# Reshaping an antibody Fv against a DUF433 protein

The target is a DUF433 domain-containing protein from Rhodohalobacter: MAPGNNPIEKRKDVLGGTPVFKSTRVPVSTFFEYLELGHTINDFLNDFPTVSREQAIQVLEKFKDQLLQPQ

The starting Fv, with VH and VL each numbered sequentially: VH: DVQLQESGPGLVKPSQSLSLTCSVTGYSISEYFLWNWIRQFPGNKLEWMGYIDNDGNTYYNPSLKNRVSITRDTSKNQFFLKLNSVTAEDTARYYCTRDSDGSGYWGQGTLVTVSA VL: DIVMTQSQKFMSTSVGDRVSITCKASQNIRSFLAWYQQKPGQSPKLLIYSASRRATGVPDRFTGSGSGTDFTLTINNMKSEDLADYFCQQYFGDSFTFGAGTKLELK

Here is the predicted structure of the unmutated complex.
């Protein structure tokens, strides 16, 4: 993933430093919890409109790339 | 539809505690959002008091110091405000809200008067 | 504490006008800025979030702009139902603050 295009940020004064989607206060964990409960990406984006579809996809791609990296 | 409604005593004596209930319908307070108390003073000034998140963690306005506490009862889908040691300066309309980024859903507000 | 300043307490306007309401933050809040409309006897209603994004059901004559410390709410083609109090609010950190409000009045 390119260094200047990270979809995730942490700020100590936002939810105790919880990882959030960049430029939002929406936890990345909330996105995964939506999917784990059987909701669609569209359901998540409707409830959290400050998150763009591009950011949500970038998060999925980030973890896919991490899983595909050699040990 | 998500609806929030405030309830509690409209009159509180100085030095006592103010206690309010927010009753939520249409969404579980244990899922995914921030649940706030906000008050509006005479003269329309708005002040955020604090929130409780979906996991039960609380965050408070530092200017209220340790006078404020927010709790919840997820089985009744309610969250609560307690404000200790009130004075006439705590007279305001109190709102509960649901928030993600900014504030989205507001109750109608309940007027609380602090008077002897 | 992040102080939000709305320097105009009152603004006189007419139906059809373009109106701009300003809000200044005491520190950089990036785009974590919301605008609310409040009509007499009603709860505040969210108009704008993320400095420039309209909430659901808000007419496109309402636009928000700015980032950092200087923010503007603009109403194009002002209508009589737009006469209200307008508040800015920052949600940058874990402590939220509101501006003191700007009341739109008819000339």

The structures and binding effects here are all model predictions, and experiments might show something different.

## VL F92→W + VL D94→W

Both positions lie in CDR-L3. VL F92 rests against target R11 and hydrogen-bonds to it through its backbone. VL D94 forms a salt bridge with target R25 and lies along the D13–L15 loop, hydrogen-bonding to its backbone.

For this first mutant, the prediction is a step back from the parent sequence, our running best. No reliable pose emerges, but trading a small, well-paired carboxylate for a bulky indole is a plausible cost.

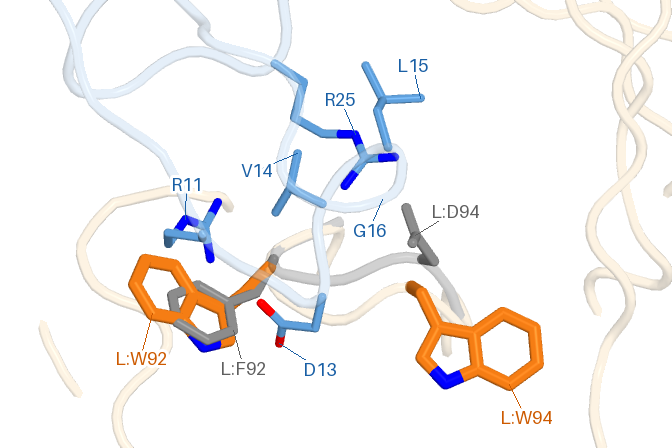
VL F92→W + VL D94→W overlaid on the parent pose near target R11, D13, L15 and R25, with old side chains gray, new ones orange and target residues blue. Throughout, dashed lines are the polar contacts of just the one model drawn; the discussion ignores those that don't recur across predictions.

## VH F33→Y + VL G93→T

VH F33, in CDR-H1, sits against target F48. VL G93, in CDR-L3, offers a backbone hydrogen bond to target R25.

The modelled pair seems to leave affinity lower. Its placement is too uncertain to interpret, and we cannot divide the blame between the added hydroxyl and the branched threonine.

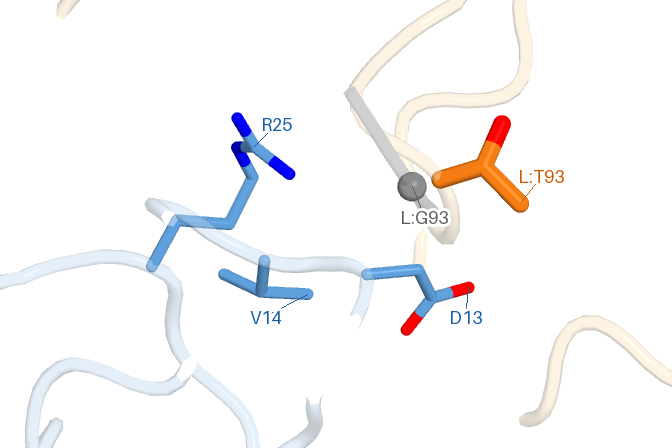
VL G93→T overlaid on the parent pose near target D13, V14 and R25.

## VH D101→R + VL F92→Y

VH D101, in CDR-H3, touches target T24 and T50, with hydrogen bonds to T50 and the backbone of R25. VL F92 leans on target R11.

If tested, this mutant is expected to fall behind the parent sequence. It has no dependable pose. Arginine would replace a compact hydrogen-bond acceptor with a long positive donor near target R25, which looks unfavorable, though the tyrosine may also contribute.

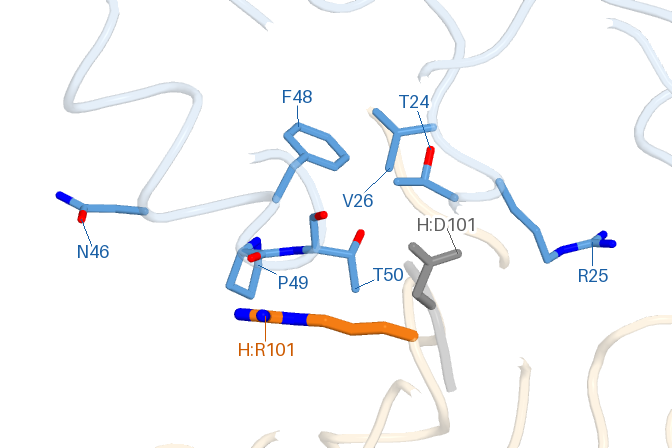
VH D101→R overlaid on the parent pose near target T24, R25 and T50.

## VH F33→Y

Here the ring that meets target F48 gains a hydroxyl, with nothing else altered.

The computed result is a regression, again without a trustworthy pose. The contacts offer no explanation, but this change could account for the earlier setback with VL G93→T.

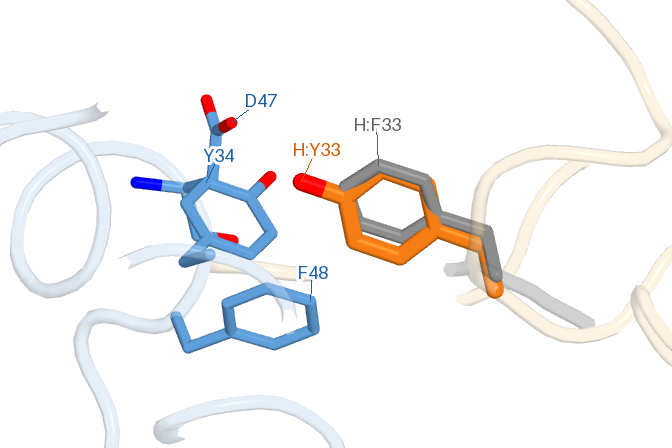
VH F33→Y overlaid on the parent pose near target Y34, D47 and F48.

## VH Y32→F + VL D94→Y

VH Y32, in CDR-H1, covers the target's helical residues T30, E33 and Y34, along with F48. VL D94 is the salt-bridge partner of target R25.

Predicted affinity appears to drop, and the binding geometry is unresolved. As in the first mutant, an aromatic ring displaces the VL D94 charge, making that the likelier culprit.

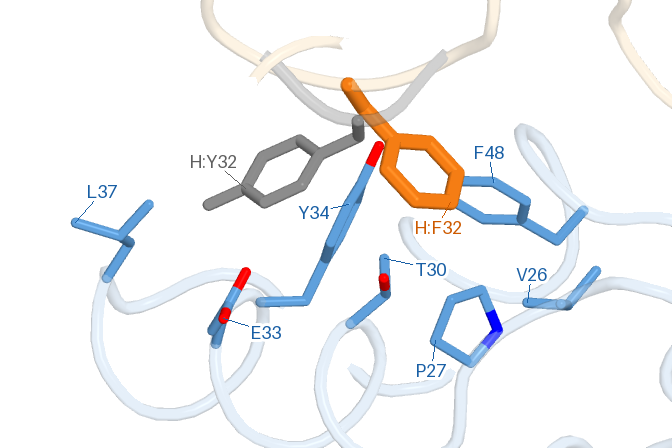
VH Y32→F overlaid on the parent pose near target T30, E33, Y34 and F48.

## VH Y32→W

This change enlarges the ring lying across target T30, E33, Y34 and F48.

In an experiment, we would expect it to trail the parent sequence. The model cannot place it convincingly. Perhaps the indole is too broad for this patch of helix.

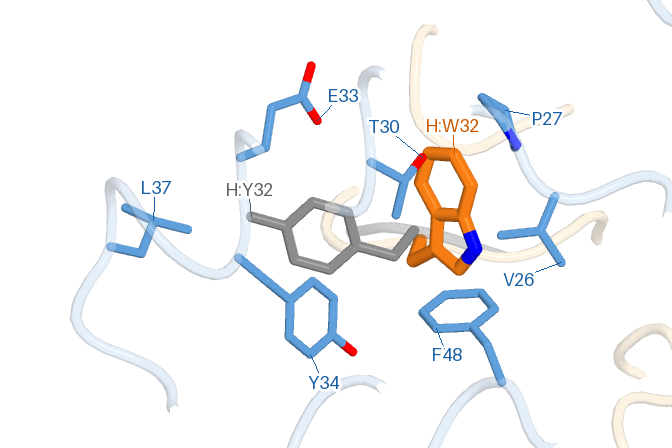
VH Y32→W overlaid on the parent pose near target T30, E33, Y34 and F48.

## VH Y27→L + VH F33→Y

VH Y27, in CDR-H1, only grazes target Y34, while VH F33 contacts target F48.

The prediction is a loss of ground, with no clear pose. Since VH F33→Y is already unfavorable alone in this parent sequence, we learn little about the leucine.

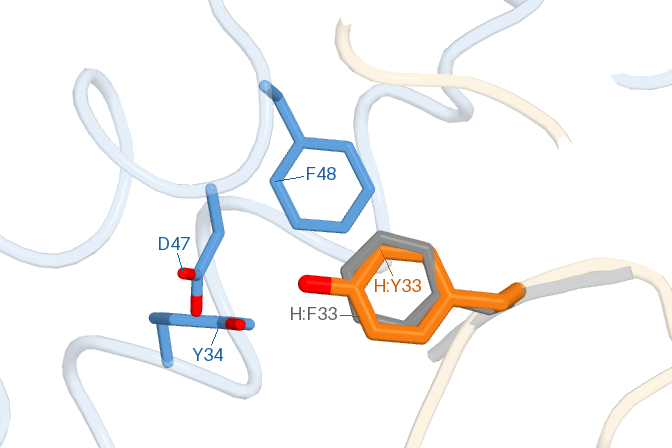
VH F33→Y overlaid on the parent pose near target Y34, D47 and F48.

## VH Y32→F + VL Y91→D

VH Y32 loses the hydroxyl from its helix-facing ring. VL Y91, in CDR-L3, lies against target R25 and becomes a small acid.

Together they seem to raise modelled affinity, and this mutant becomes the parent sequence.

VH F32 keeps target T30, E33 and Y34, and exchanges F48 for L37. VL D91 still touches target R25, and the backbones of VL D91 and VL F92 now hydrogen-bond to it. VH D101 reaches target V26. In return, VH Y51 loses its bond to target R25, VH Y59 leaves L15, and VL D94 leaves V14.

A less polar ring may suit the leucine, and extra negative charge may suit the arginine, although VL D91 shows no salt bridge. Neither change can take sole credit.

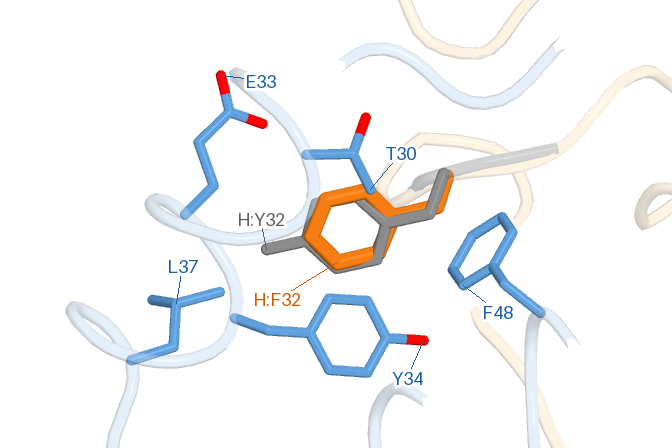
VH Y32→F beside target T30, E33, Y34, L37 and F48.

## VH F33→L

In the new parent sequence, VH F33 touches both target D47 and F48.

Put to the test, leucine is predicted to finish behind. It keeps target F48 but misses D47, and the VL F92 backbone bond to target R25 disappears. The smaller side chain probably covers this surface less well than a flat ring.

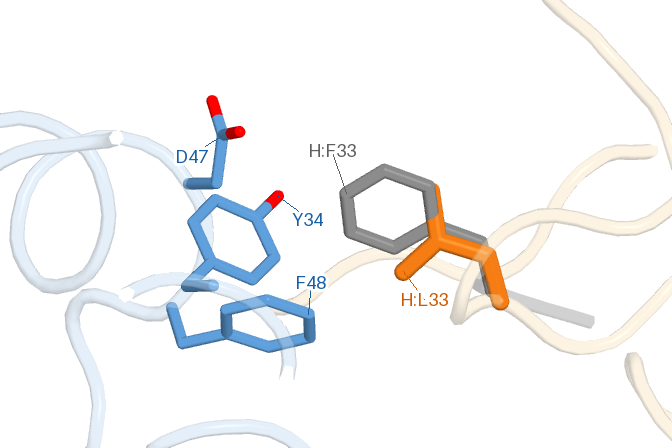
VH F33→L beside target Y34, D47 and F48.

## VL F32→V + VL D91→A

VL F32, in CDR-L1, lies on target S23 and T24. Nearby, VL D91 engages target R25.

The computed outcome is a step down, and the pose is uncertain. Shrinking both side chains may leave the target's S23–R25 loop poorly supported, with less negative charge around it.

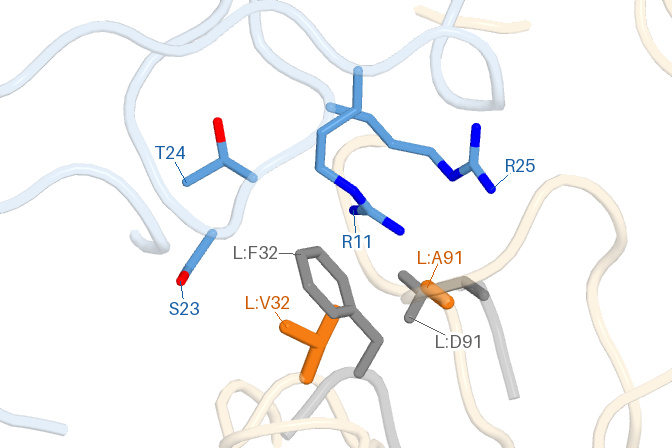
VL F32→V + VL D91→A with target R11, S23, T24 and R25.

## VH F33→Y + VH Y51→A

VH F33 meets target D47 and F48. VH Y51, in CDR-H2, just brushes target L15 and R25.

Predicted affinity looks far lower, and no credible pose remains. Such light contacts do not explain the size of the drop. VH Y51 might help support the neighboring loops, but its effect is not isolated.

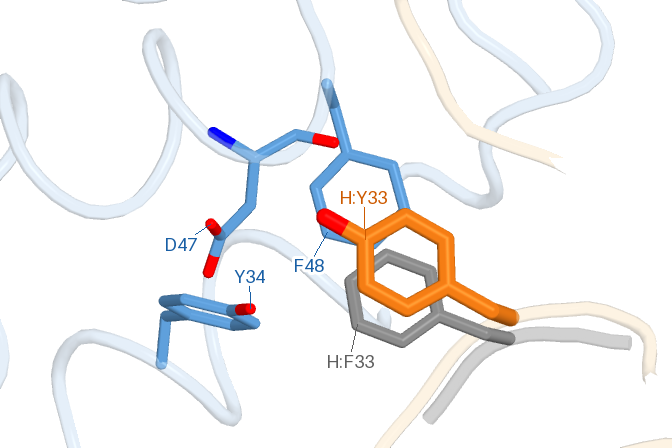
VH F33→Y overlaid on the parent pose near target Y34, D47 and F48.

## VL G93→V

With no side chain, VL G93 contributes only its backbone hydrogen bond to target R25.

If tested, valine is expected to come out far ahead, so this mutant is our new parent sequence.

VL V93 gives up that bond and settles against target D13. VH L34 and VH Y51 now pack against target L15, and VH D101 against F48. VL R30 loses its hydrogen bond to target S23, and VL F92 its bond to R25.

Valine probably fills space and stiffens CDR-L3, improving the fit across both chains. The similarly shaped threonine was tried only alongside VH F33→Y in the starting design, so it says little against branching here.

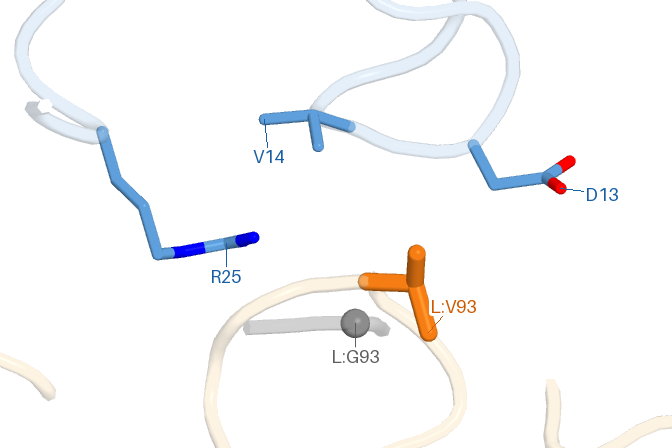
VL G93→V beside target D13, V14 and R25.

## VH E31→R

VH E31, in CDR-H1, has no lasting contact with the target. This change reverses its charge.

The prediction is essentially a tie, and the parent sequence stays. The arginine merely skims target L37, suggesting an exposed position where charge matters little.

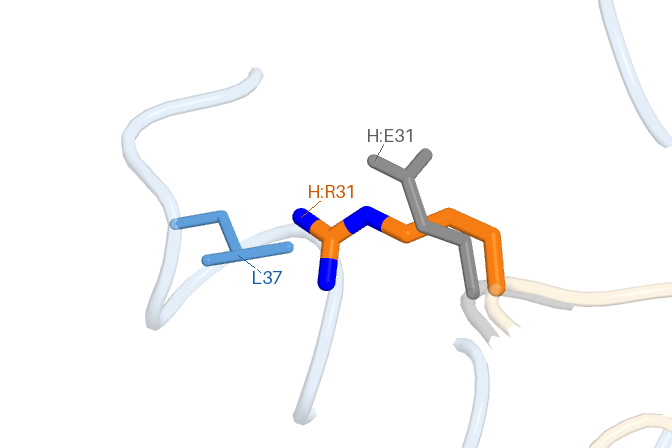
VH E31→R beside target L37.

## VL D94→G

This removes the side chain that pairs with target R25, touches D13 and V14, and hydrogen-bonds to the backbone of L15.

Modelled affinity appears to fall sharply. Of that residue's contacts, only the backbone bond with target D13 survives. VH D101 loses target F48 and its bond to the T50 backbone, while VL F32 slips off R25.

VH D99 picks up a salt bridge to target R25, VH F33 gains D47 and VH Y59 gains L15, but these do not compensate. Aspartate seems to fasten separate target loops together, consistent with the setbacks for tryptophan and tyrosine here. Glycine may also loosen CDR-L3.

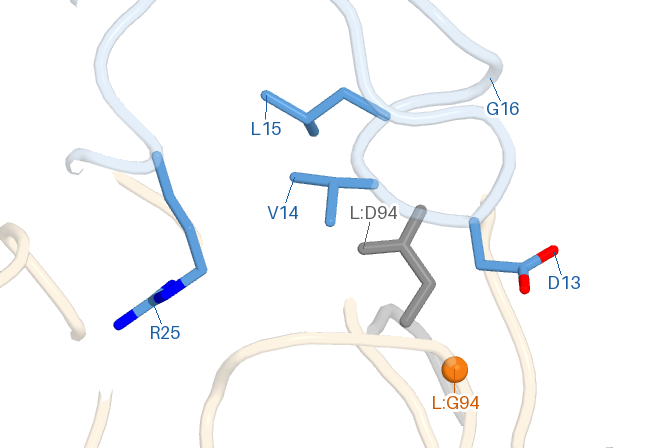
VL D94→G beside target D13, V14, L15 and R25.

## VH F33→Y + VH D53→T

VH F33 currently rests on target F48. VH D53, in CDR-H2, makes no consistent target contact.

On testing, this pair is predicted to beat the parent sequence, and both changes carry forward.

VH Y33 still meets target F48, VH T53 stays clear of the target, and VH F32 loses target L37. These contacts do not explain the gain. Every earlier mutant with VH F33→Y fared worse, so its effect may depend on the threonine or on the changes adopted since.

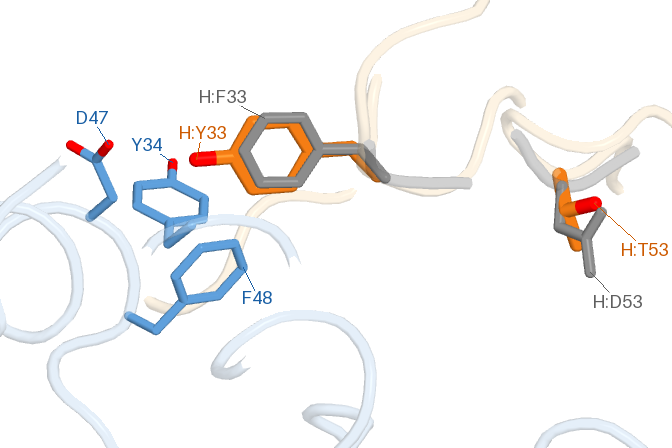
VH F33→Y + VH D53→T with target Y34, D47 and F48.

## VH S103→P + VL F92→Y

VH S103, in CDR-H3, has no regular target partner. VL F92 holds target R11 through packing and a backbone hydrogen bond.

The computed verdict is a regression, so neither change is kept. Tyrosine preserves both interactions, and proline stays off the target, leaving no visible cause. Proline may constrain CDR-H3 unfavorably, though VL F92→Y has never been tried alone.

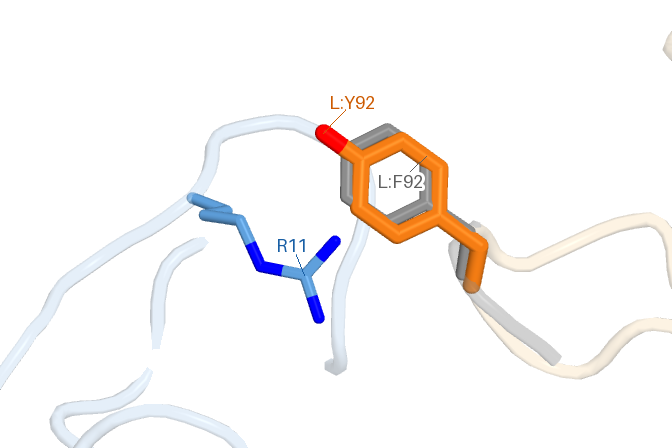
VL F92→Y beside target R11.

## The resulting design

The best design carries VH Y32→F + VH F33→Y + VH D53→T + VL Y91→D + VL G93→V. It is predicted to bind far better than the starting Fv, with moderate confidence in the modelled interface.

Its sequence is: VH: DVQLQESGPGLVKPSQSLSLTCSVTGYSISEFYLWNWIRQFPGNKLEWMGYITNDGNTYYNPSLKNRVSITRDTSKNQFFLKLNSVTAEDTARYYCTRDSDGSGYWGQGTLVTVSA VL: DIVMTQSQKFMSTSVGDRVSITCKASQNIRSFLAWYQQKPGQSPKLLIYSASRRATGVPDRFTGSGSGTDFTLTINNMKSEDLADYFCQQDFVDSFTFGAGTKLELK

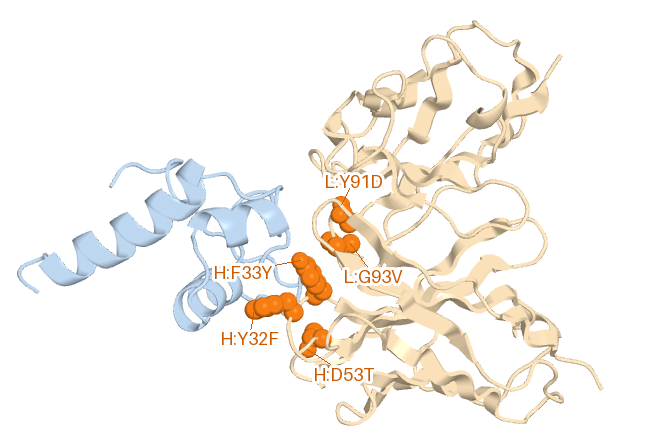
The final complex, with the target pale blue, the binder pale orange and side chains that differ from the start as orange spheres.

## What this target wants

The predictions favor a binder built around target R25 and the D13–L15 loop. The clearest lessons are to keep aspartate at VL 94 and use valine rather than glycine at VL 93. VL D91, VL F32 and VL F96 surround target R25, while VH L34 and VH Y51 give target L15 hydrophobic company.

Elsewhere, the favored design puts phenylalanine at VH 32 against the target helix, an aromatic ring at VH 33 against target F48, and aspartate at VH 101 to hydrogen-bond with target T50. VL F92 covers target R11, VL R30 pairs with target E9, and VL Y49 and VL R53 meet target P49. Charge at VH 31 seems unimportant.

The predictions disfavor glycine at VL 94, tryptophan at VH 32 and leucine at VH 33. Evidence from paired changes also cautions against large rings at VL 94, arginine at VH 101, proline at VH 103, and shrinking VH Y51, VL F32 or VL D91. Tyrosine at VH 33 is favored only in the setting of the final design's other changes.